The binder covered a surface of the DUF3768 domain-containing protein from Alphaproteobacteria made up of an exposed strand, a short loop and the neighboring helices. The binder itself was a 63-residue minibinder.

Target sequence: MTSREDVLVIRRLNDELRQKCRDGRVLITQGVLSLPQDLIRKVLTAIEAFDTFTPDNDPYGEHDFGSVKVDGTLVFWKIDYYDRTMEAGSPDPSDPDVTTRVLTIMLAEEY

Starting binder sequence: SVQLIIIGDRAFIILPSNEVISGTIPELKQHYEEYRNDETVEPRLKKEILEALAQGIKELEAQ

Modelled complex:
């Protein structure tokens, strides 16, 4: 069970990965990479700037998922928490020493 | 091939594996040294990554 303090730590770590690409891995799917480069740049900019979290779209407050629509293209981003071996889920997503945090950027139809 | 995108004060280098390396100039310099010293990376890919990192630093310094 995740405590309120743990949720706030997870949120901060997730926000730093999304906004600064720090302390985690970032993957972009081939579908997104097939877009024109100028559109990819706009998508990355929009994901960095994303701040429209609501109780409906972010019920646990972790800031681990969202969507952006750029020039008619709908893109999802999500952060997953793995253990250090990437073989299983993290034993404690609030602890970066035991977690590999992965941000994936994908087309909505790839989700 | 390796793709380079500049956004603001950061460069994003997209590897053939679809993984992204990114950062400001100091962070890119740190990535450069780490890749230069990493003997596990296939040599042709390493050359491409180092060239993209250097180009990213150059473009950021020019703005």
């Amino acid at each position: 069970m995740t405590s309120r303090e743990d949720v706030l730590v997870i949120r901060r770590l997730n926000d730093e990965l999304r906004q600064k690409c720090r302390d985690g891995r970032v993957l972009i799917t081939q579908g997104v990479l097939s877009l024109p480069q100028d559109l990819i740049r706009k998508v990355l900019t929009a994901i960095e700037a994303f701040d429209t979290f609501t109780p409906d779209n972010d019920p646990y407050g972790e800031h681990d998922f969202g969507s952006v629509k750029v020039d008619g293209t709908l893109v999802f981003w999500k952060i997953d928490y793995y253990d250090r071996t990437m073989e299983a889920g993290s034993p404690d997503p609030s602890d970066p020493d035991v977690t590999t945090r992965v941000l994936t950027i994908m087309l909505a139809e790839e989700y | 091939s390796v793709q380079l995108i500049i956004i603001g004060d950061r460069a994003f280098i997209i590897l053939p594996s679809n993984e992204v390396i990114s950062g400001t100039i100091p962070e890119l310099k740190q990535h450069y040294e780490e890749y230069r010293n990493d003997e596990t990376v296939e040599p042709r890919l390493k050359k491409e990554i180092l060239e993209a990192l250097a180009q990213g630093i150059k473009e950021l310094e020019a703005q």

At the start, the binder's third strand paired with the target strand running from R25 to I28. Its first two strands lay against target helix residues including L33, I40, R41 and L44, and its first helix reached target R22 in the loop. All structures and binding effects described here came from computation rather than measurement. Each mutant was made from the running best and compared with it.

## Mutant 1: R10V and E19K

R10V with E19K was predicted to be strongly unfavorable for binding the target. Binder R10 had hydrogen-bonded to the backbone of target K20, whereas valine only rested against K20 and C21. Binder E19 had touched target L27 and formed a salt bridge with R25; lysine, sharing that arginine's charge, made no lasting contact. The backbone bonds to target V26 and I28 also disappeared. Neither mutation could be blamed alone.

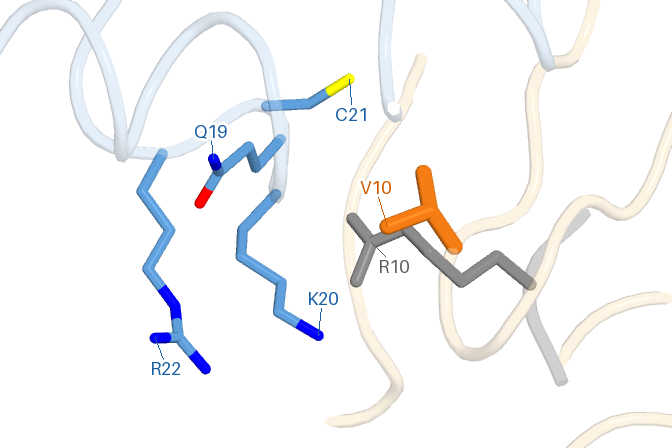
R10V, with the old side chain in gray, the new one in orange, and target Q19, K20, C21 and R22 in blue. These views use one predicted model apiece and draw its polar contacts as dashes; the discussion ignores those that don't recur across predictions.

## Mutant 2: N18V

With N18V, the modelled hold of the binder on the target loosened. This third-strand position kept its backbone hydrogen bond with target I28 and its contact with L33, and valine added packing against I28 and Q30. The contacts did not explain the decline.

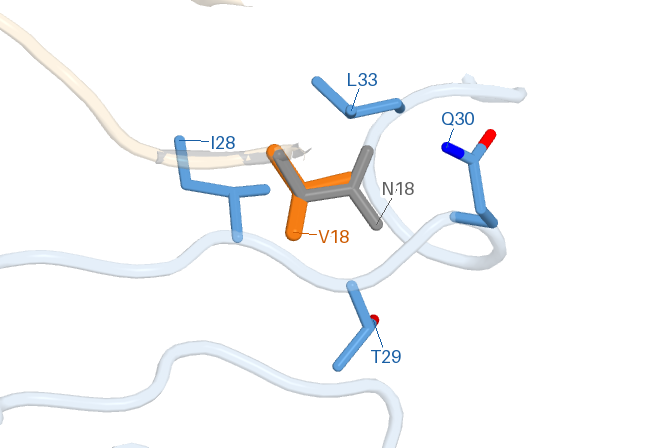
N18V beside target I28, T29, Q30 and L33.

## Mutant 3: F12Y and E27P

In predicted binding, the mutant carrying F12Y and E27P was severely impaired. Tyrosine lay against target L44 as phenylalanine had, but proline removed the salt bridge to target R22, and binder I5 lost touch with target Q37. Proline may have disturbed the first helix, or the added hydroxyl may have suited a nonpolar site poorly.

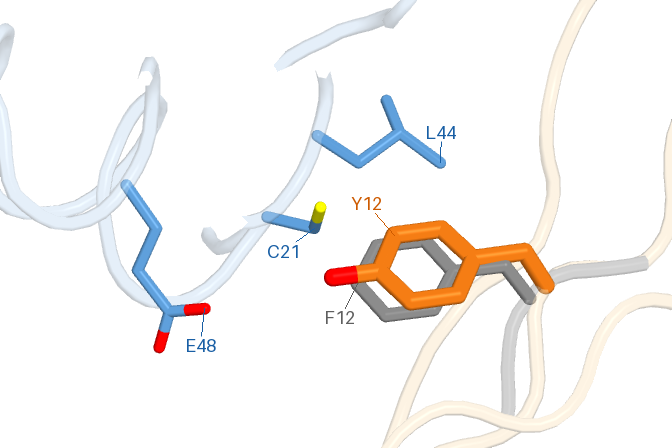
F12Y near target C21, L44 and E48.

## Mutant 4: I5V

With I5V, the binder was predicted to hold the target far less firmly. On the first strand, isoleucine had reached target Q37, I40 and R41, while valine reached only R41. Valine is just one carbon smaller, which suggested that this site needed filling closely.

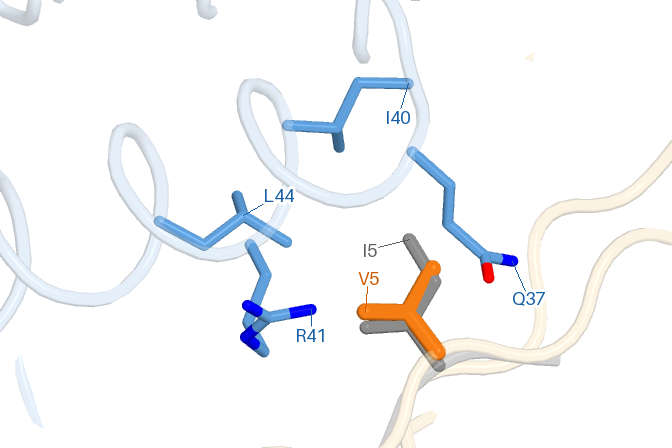
I5V facing target Q37, I40, R41 and L44.

## Mutant 5: S22A

S22A improved the computed affinity for the target. Both serine and alanine sat against target C21 from the third strand. Serine had made no hydrogen bond to the target, so removing its hydroxyl may have spared the cost of burying an unpaired polar group. This mutant became the running best.

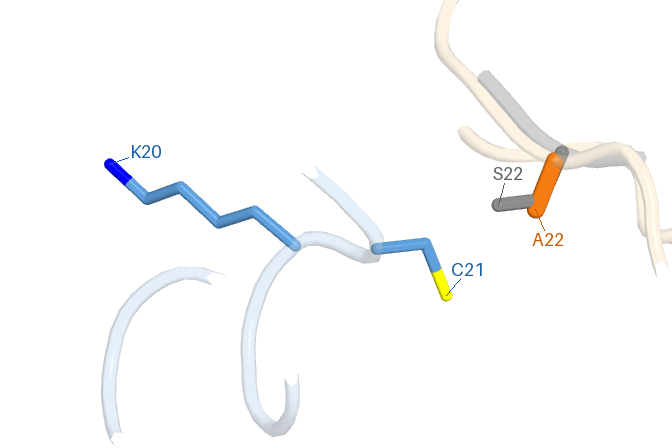
S22A next to target K20 and C21.

## Mutant 6: R10Y and E27Q

Owing to R10Y and E27Q together, the modelled complex weakened. Tyrosine lay against target K20 and C21 but lacked arginine's hydrogen bond to the K20 backbone. Glutamine bonded to that backbone in place of glutamate's salt bridge to target R22. Packing against target L33 and R25 also diminished. Losing either charge could have contributed.

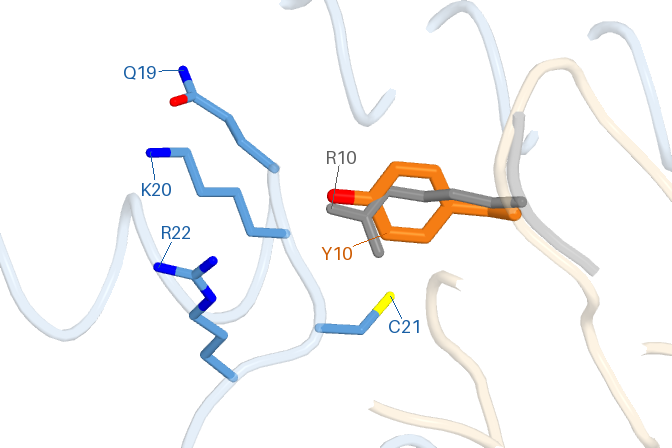
R10Y with target Q19, K20, C21 and R22.

## Mutant 7: I6W

I6W was computed to be unfavorable for binding. The backbone at this first-strand position still hydrogen-bonded to target R41, although binder R10 no longer leaned on target K20. Tryptophan gained no target contact, so its bulk may have acted indirectly, through the binder's own fold.

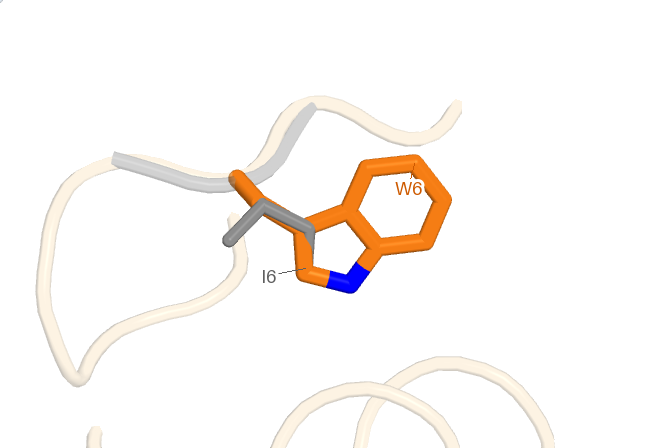
I6W, with no target residue close enough to be drawn.

## Mutant 8: I5S

With I5S, the binder's predicted hold loosened greatly. Serine only grazed target Q37 and R41 and lost I40 altogether. New hydrogen bonds, from the binder L4 backbone to target Q37 and from binder N18 to the target I28 backbone, did not compensate. As with valine, the likely cause was lost nonpolar bulk against the target helix.

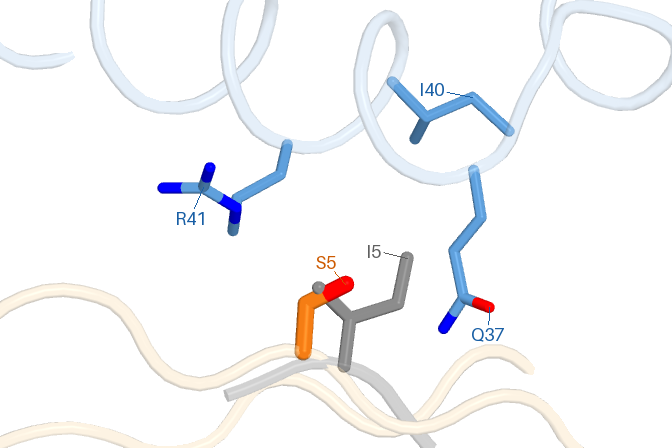
I5S facing target Q37, I40 and R41.

## Mutant 9: V20S

The V20S mutant was greatly impaired in computed binding. Valine had nestled against target V26 and I28. Serine kept the backbone pairing with V26 and added a hydrogen bond to that backbone, but gave up the nonpolar packing, while binder N18 shifted from target L33 toward I28. A polar bond appeared to be a poor substitute for covering these hydrophobic residues.

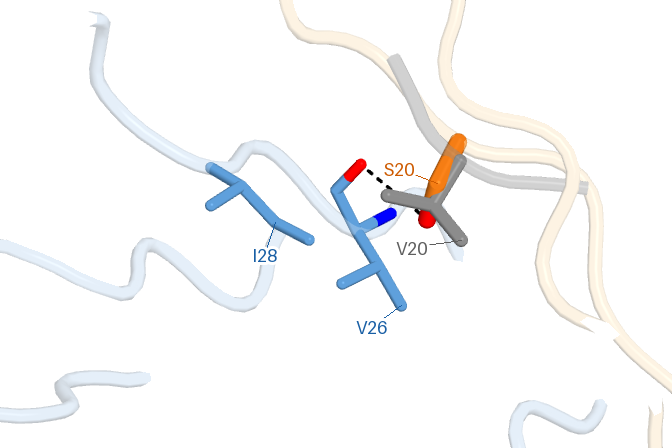
V20S opposite target V26 and I28.

## Mutant 10: R10K

With R10K, the binder was expected to hold the target about as firmly as before. Arginine had bonded to the target K20 backbone while lying near the like charge of target R22. Lysine instead formed a salt bridge with target E48, and binder E19 lost its packing against target R25. These changes apparently balanced, and R10 was retained.

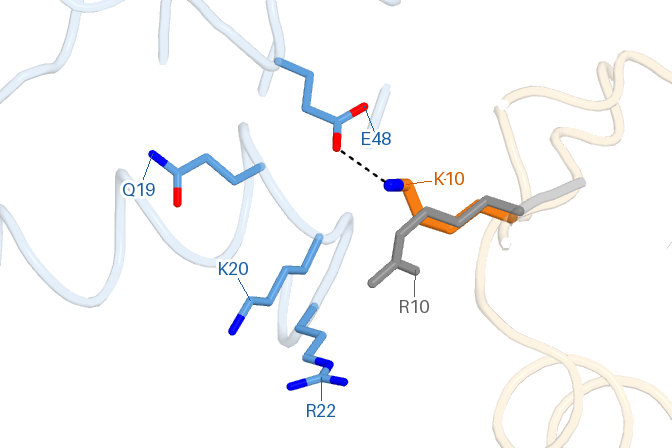
R10K among target Q19, K20, R22 and E48.

## Mutant 11: R10N

R10N sharply weakened the predicted affinity. Asparagine lost arginine's contacts with target K20 and found no stable replacement. Binder E19 again lost packing against target R25, but that had been tolerated with lysine. The comparison suggested that position 10 needed length, positive charge or both.

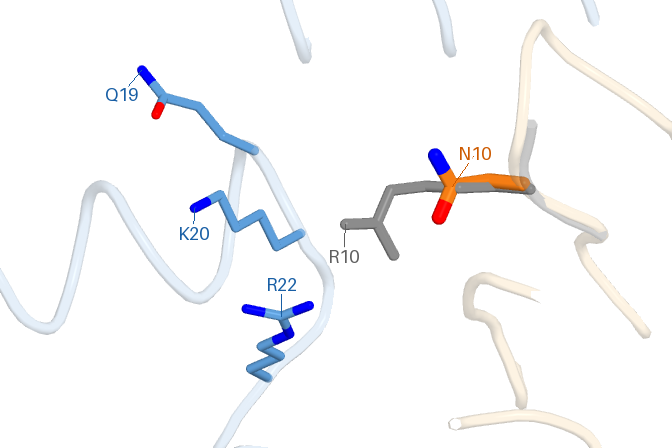
R10N near target Q19, K20 and R22.

## Mutant 12: I5Q and V20D

Owing to I5Q and V20D, the computed complex weakened drastically. The binder could not be placed reliably, so its new contacts were unknown. Polar side chains had replaced the hydrophobic ones that met target I40 and V26, and either replacement could have been damaging.

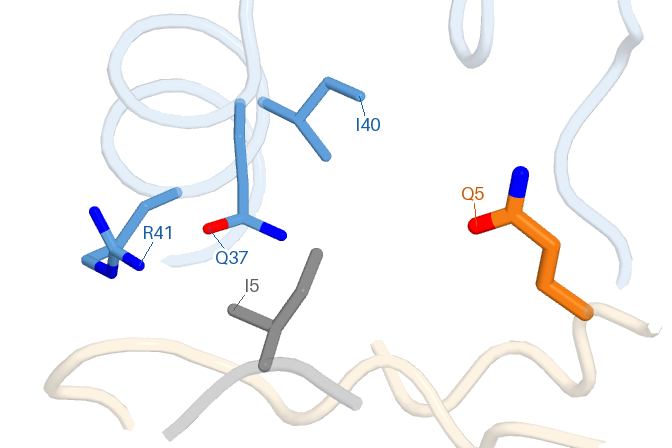
I5Q, with the mutant laid onto the earlier design's pose, beside target Q37, I40 and R41.

## Mutant 13: N18G and V20I

N18G with V20I was predicted to be favorable for binding. Glycine kept the backbone bond with target I28 but lost asparagine's contact with L33. Isoleucine kept the bond and packing with target V26, and touched L44 instead of I28. Binder Q3 and the P16 backbone gained hydrogen bonds to target Q37 and Q30, respectively, while binder I14 and E19 lost packing against target L33 and R25. Glycine's flexibility or isoleucine's reach may have let the binder settle differently. Both mutations joined S22A in the running best.

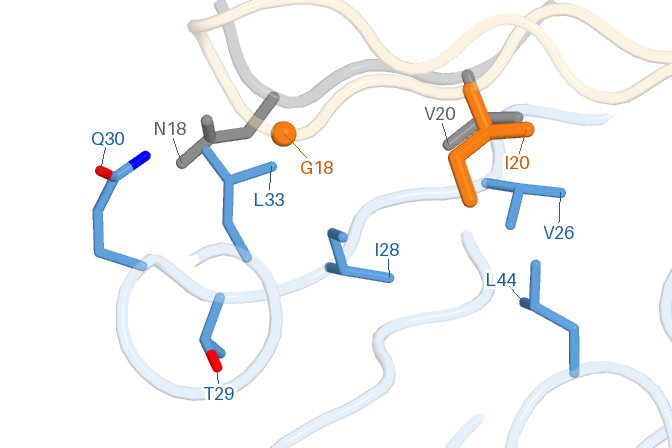
N18G and V20I with target V26, I28, T29, Q30, L33 and L44.

## Mutant 14: I13V and R44H

With I13V and R44H, the modelled hold on the target was essentially unchanged. Binder positions 13, on the second strand, and 44, on the second helix, made no persistent target contact before or after, which probably explained the tolerance. Neither mutation was kept.

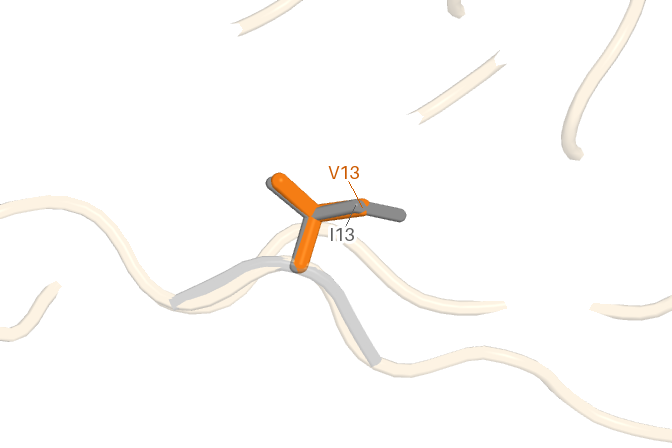
I13V, with no target residue near enough to be shown.

## Mutant 15: I13V and E59R

In expected binding, the mutant carrying I13V and E59R was about unchanged. Neither position engaged the target in either form, so even a charge reversal on the binder's second helix seemed to matter little. The running best stayed as it was.

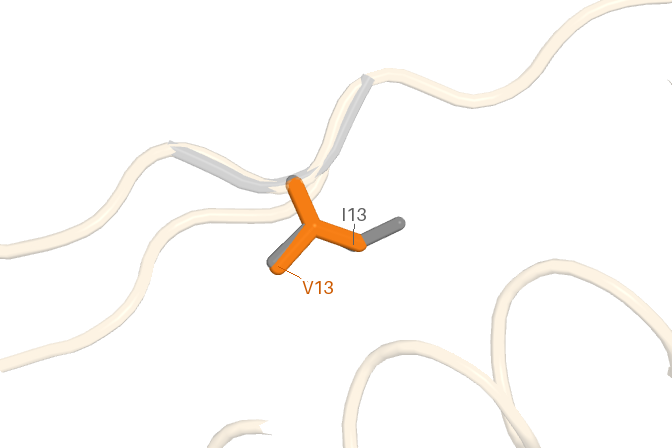
I13V in this mutant, again with no target residue within drawing range.

## Mutant 16: P16H and I20D

With P16H and I20D, the binder was predicted to hold the target much less firmly. The backbone of binder loop residue P16 had bonded to target Q30, and I20 had covered target V26 and L44; the mutant had no dependable bound arrangement. Burying aspartate there would plausibly be costly, although the share due to histidine was unknown.

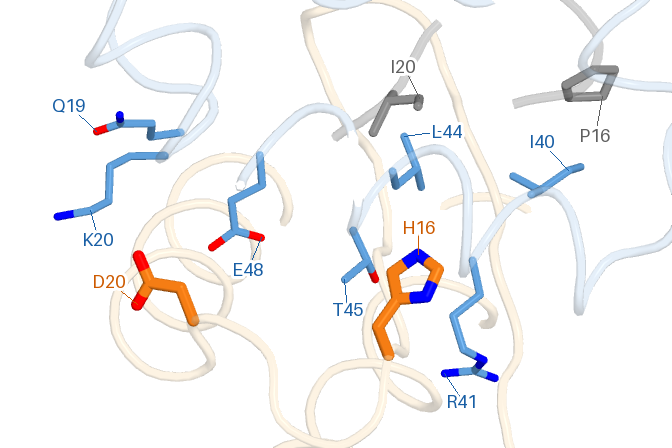
I20D and P16H, with the mutant laid onto the earlier design's pose, and target residues including K20, I40, R41, L44 and E48.

## Mutant 17: I20V and R36K

I20V with R36K left the computed affinity roughly as it was. Valine kept the backbone bond and packing with target V26 but no longer reached L44, and binder position 36 stayed clear of the target. This suggested that the gain in mutant 13 owed more to N18G than to V20I, provided R36K was neutral. Neither new mutation was carried forward.

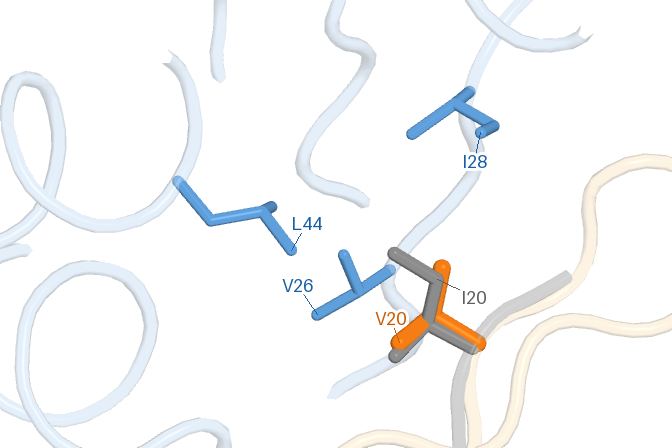
I20V opposite target V26, I28 and L44.

## The final design and the target's preferences

The best design overall was mutant 13, carrying N18G, V20I and S22A. Its predicted binding was far better than that of the start, and its interface was modelled with confidence.

Final binder sequence: SVQLIIIGDRAFIILPSGEIIAGTIPELKQHYEEYRNDETVEPRLKKEILEALAQGIKELEAQ

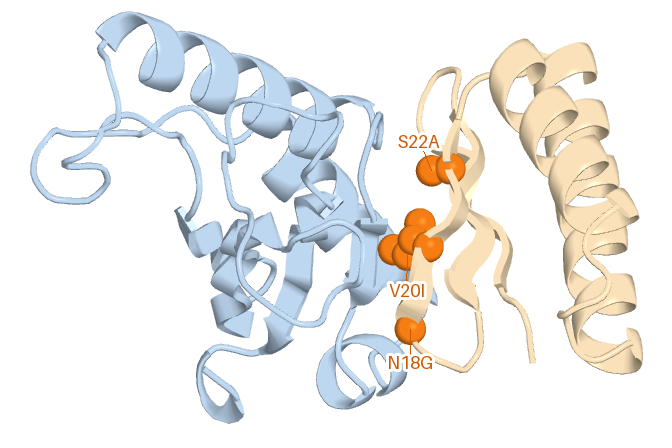
The final complex, with the target in pale blue, the binder in pale orange and the side chains that differ from the start as orange spheres.

The predictions favored a binder strand paired, through the backbone at positions 18 and 20, with target I28 and V26. Around it, they favored hydrophobic side chains: isoleucine at position 5 against target Q37, I40 and R41, and valine or isoleucine at 20. Binder I7 and F12 covered target L44, and I14 covered I28, though none of these was varied alone. Small residues fared best at 22, as alanine against target C21, and probably at 18, as glycine.

Among charged positions, the predictions favored arginine or lysine at 10; in the final design, R10 reached target E48 and the Q19 backbone. Glutamates at 19 and 27, paired with target R25 and R22, appeared worth keeping, although they were changed only in double mutants. The changes to avoid were shorter or polar residues at 5, polar or acidic residues at 20, asparagine at 10, valine at 18 and tryptophan at 6.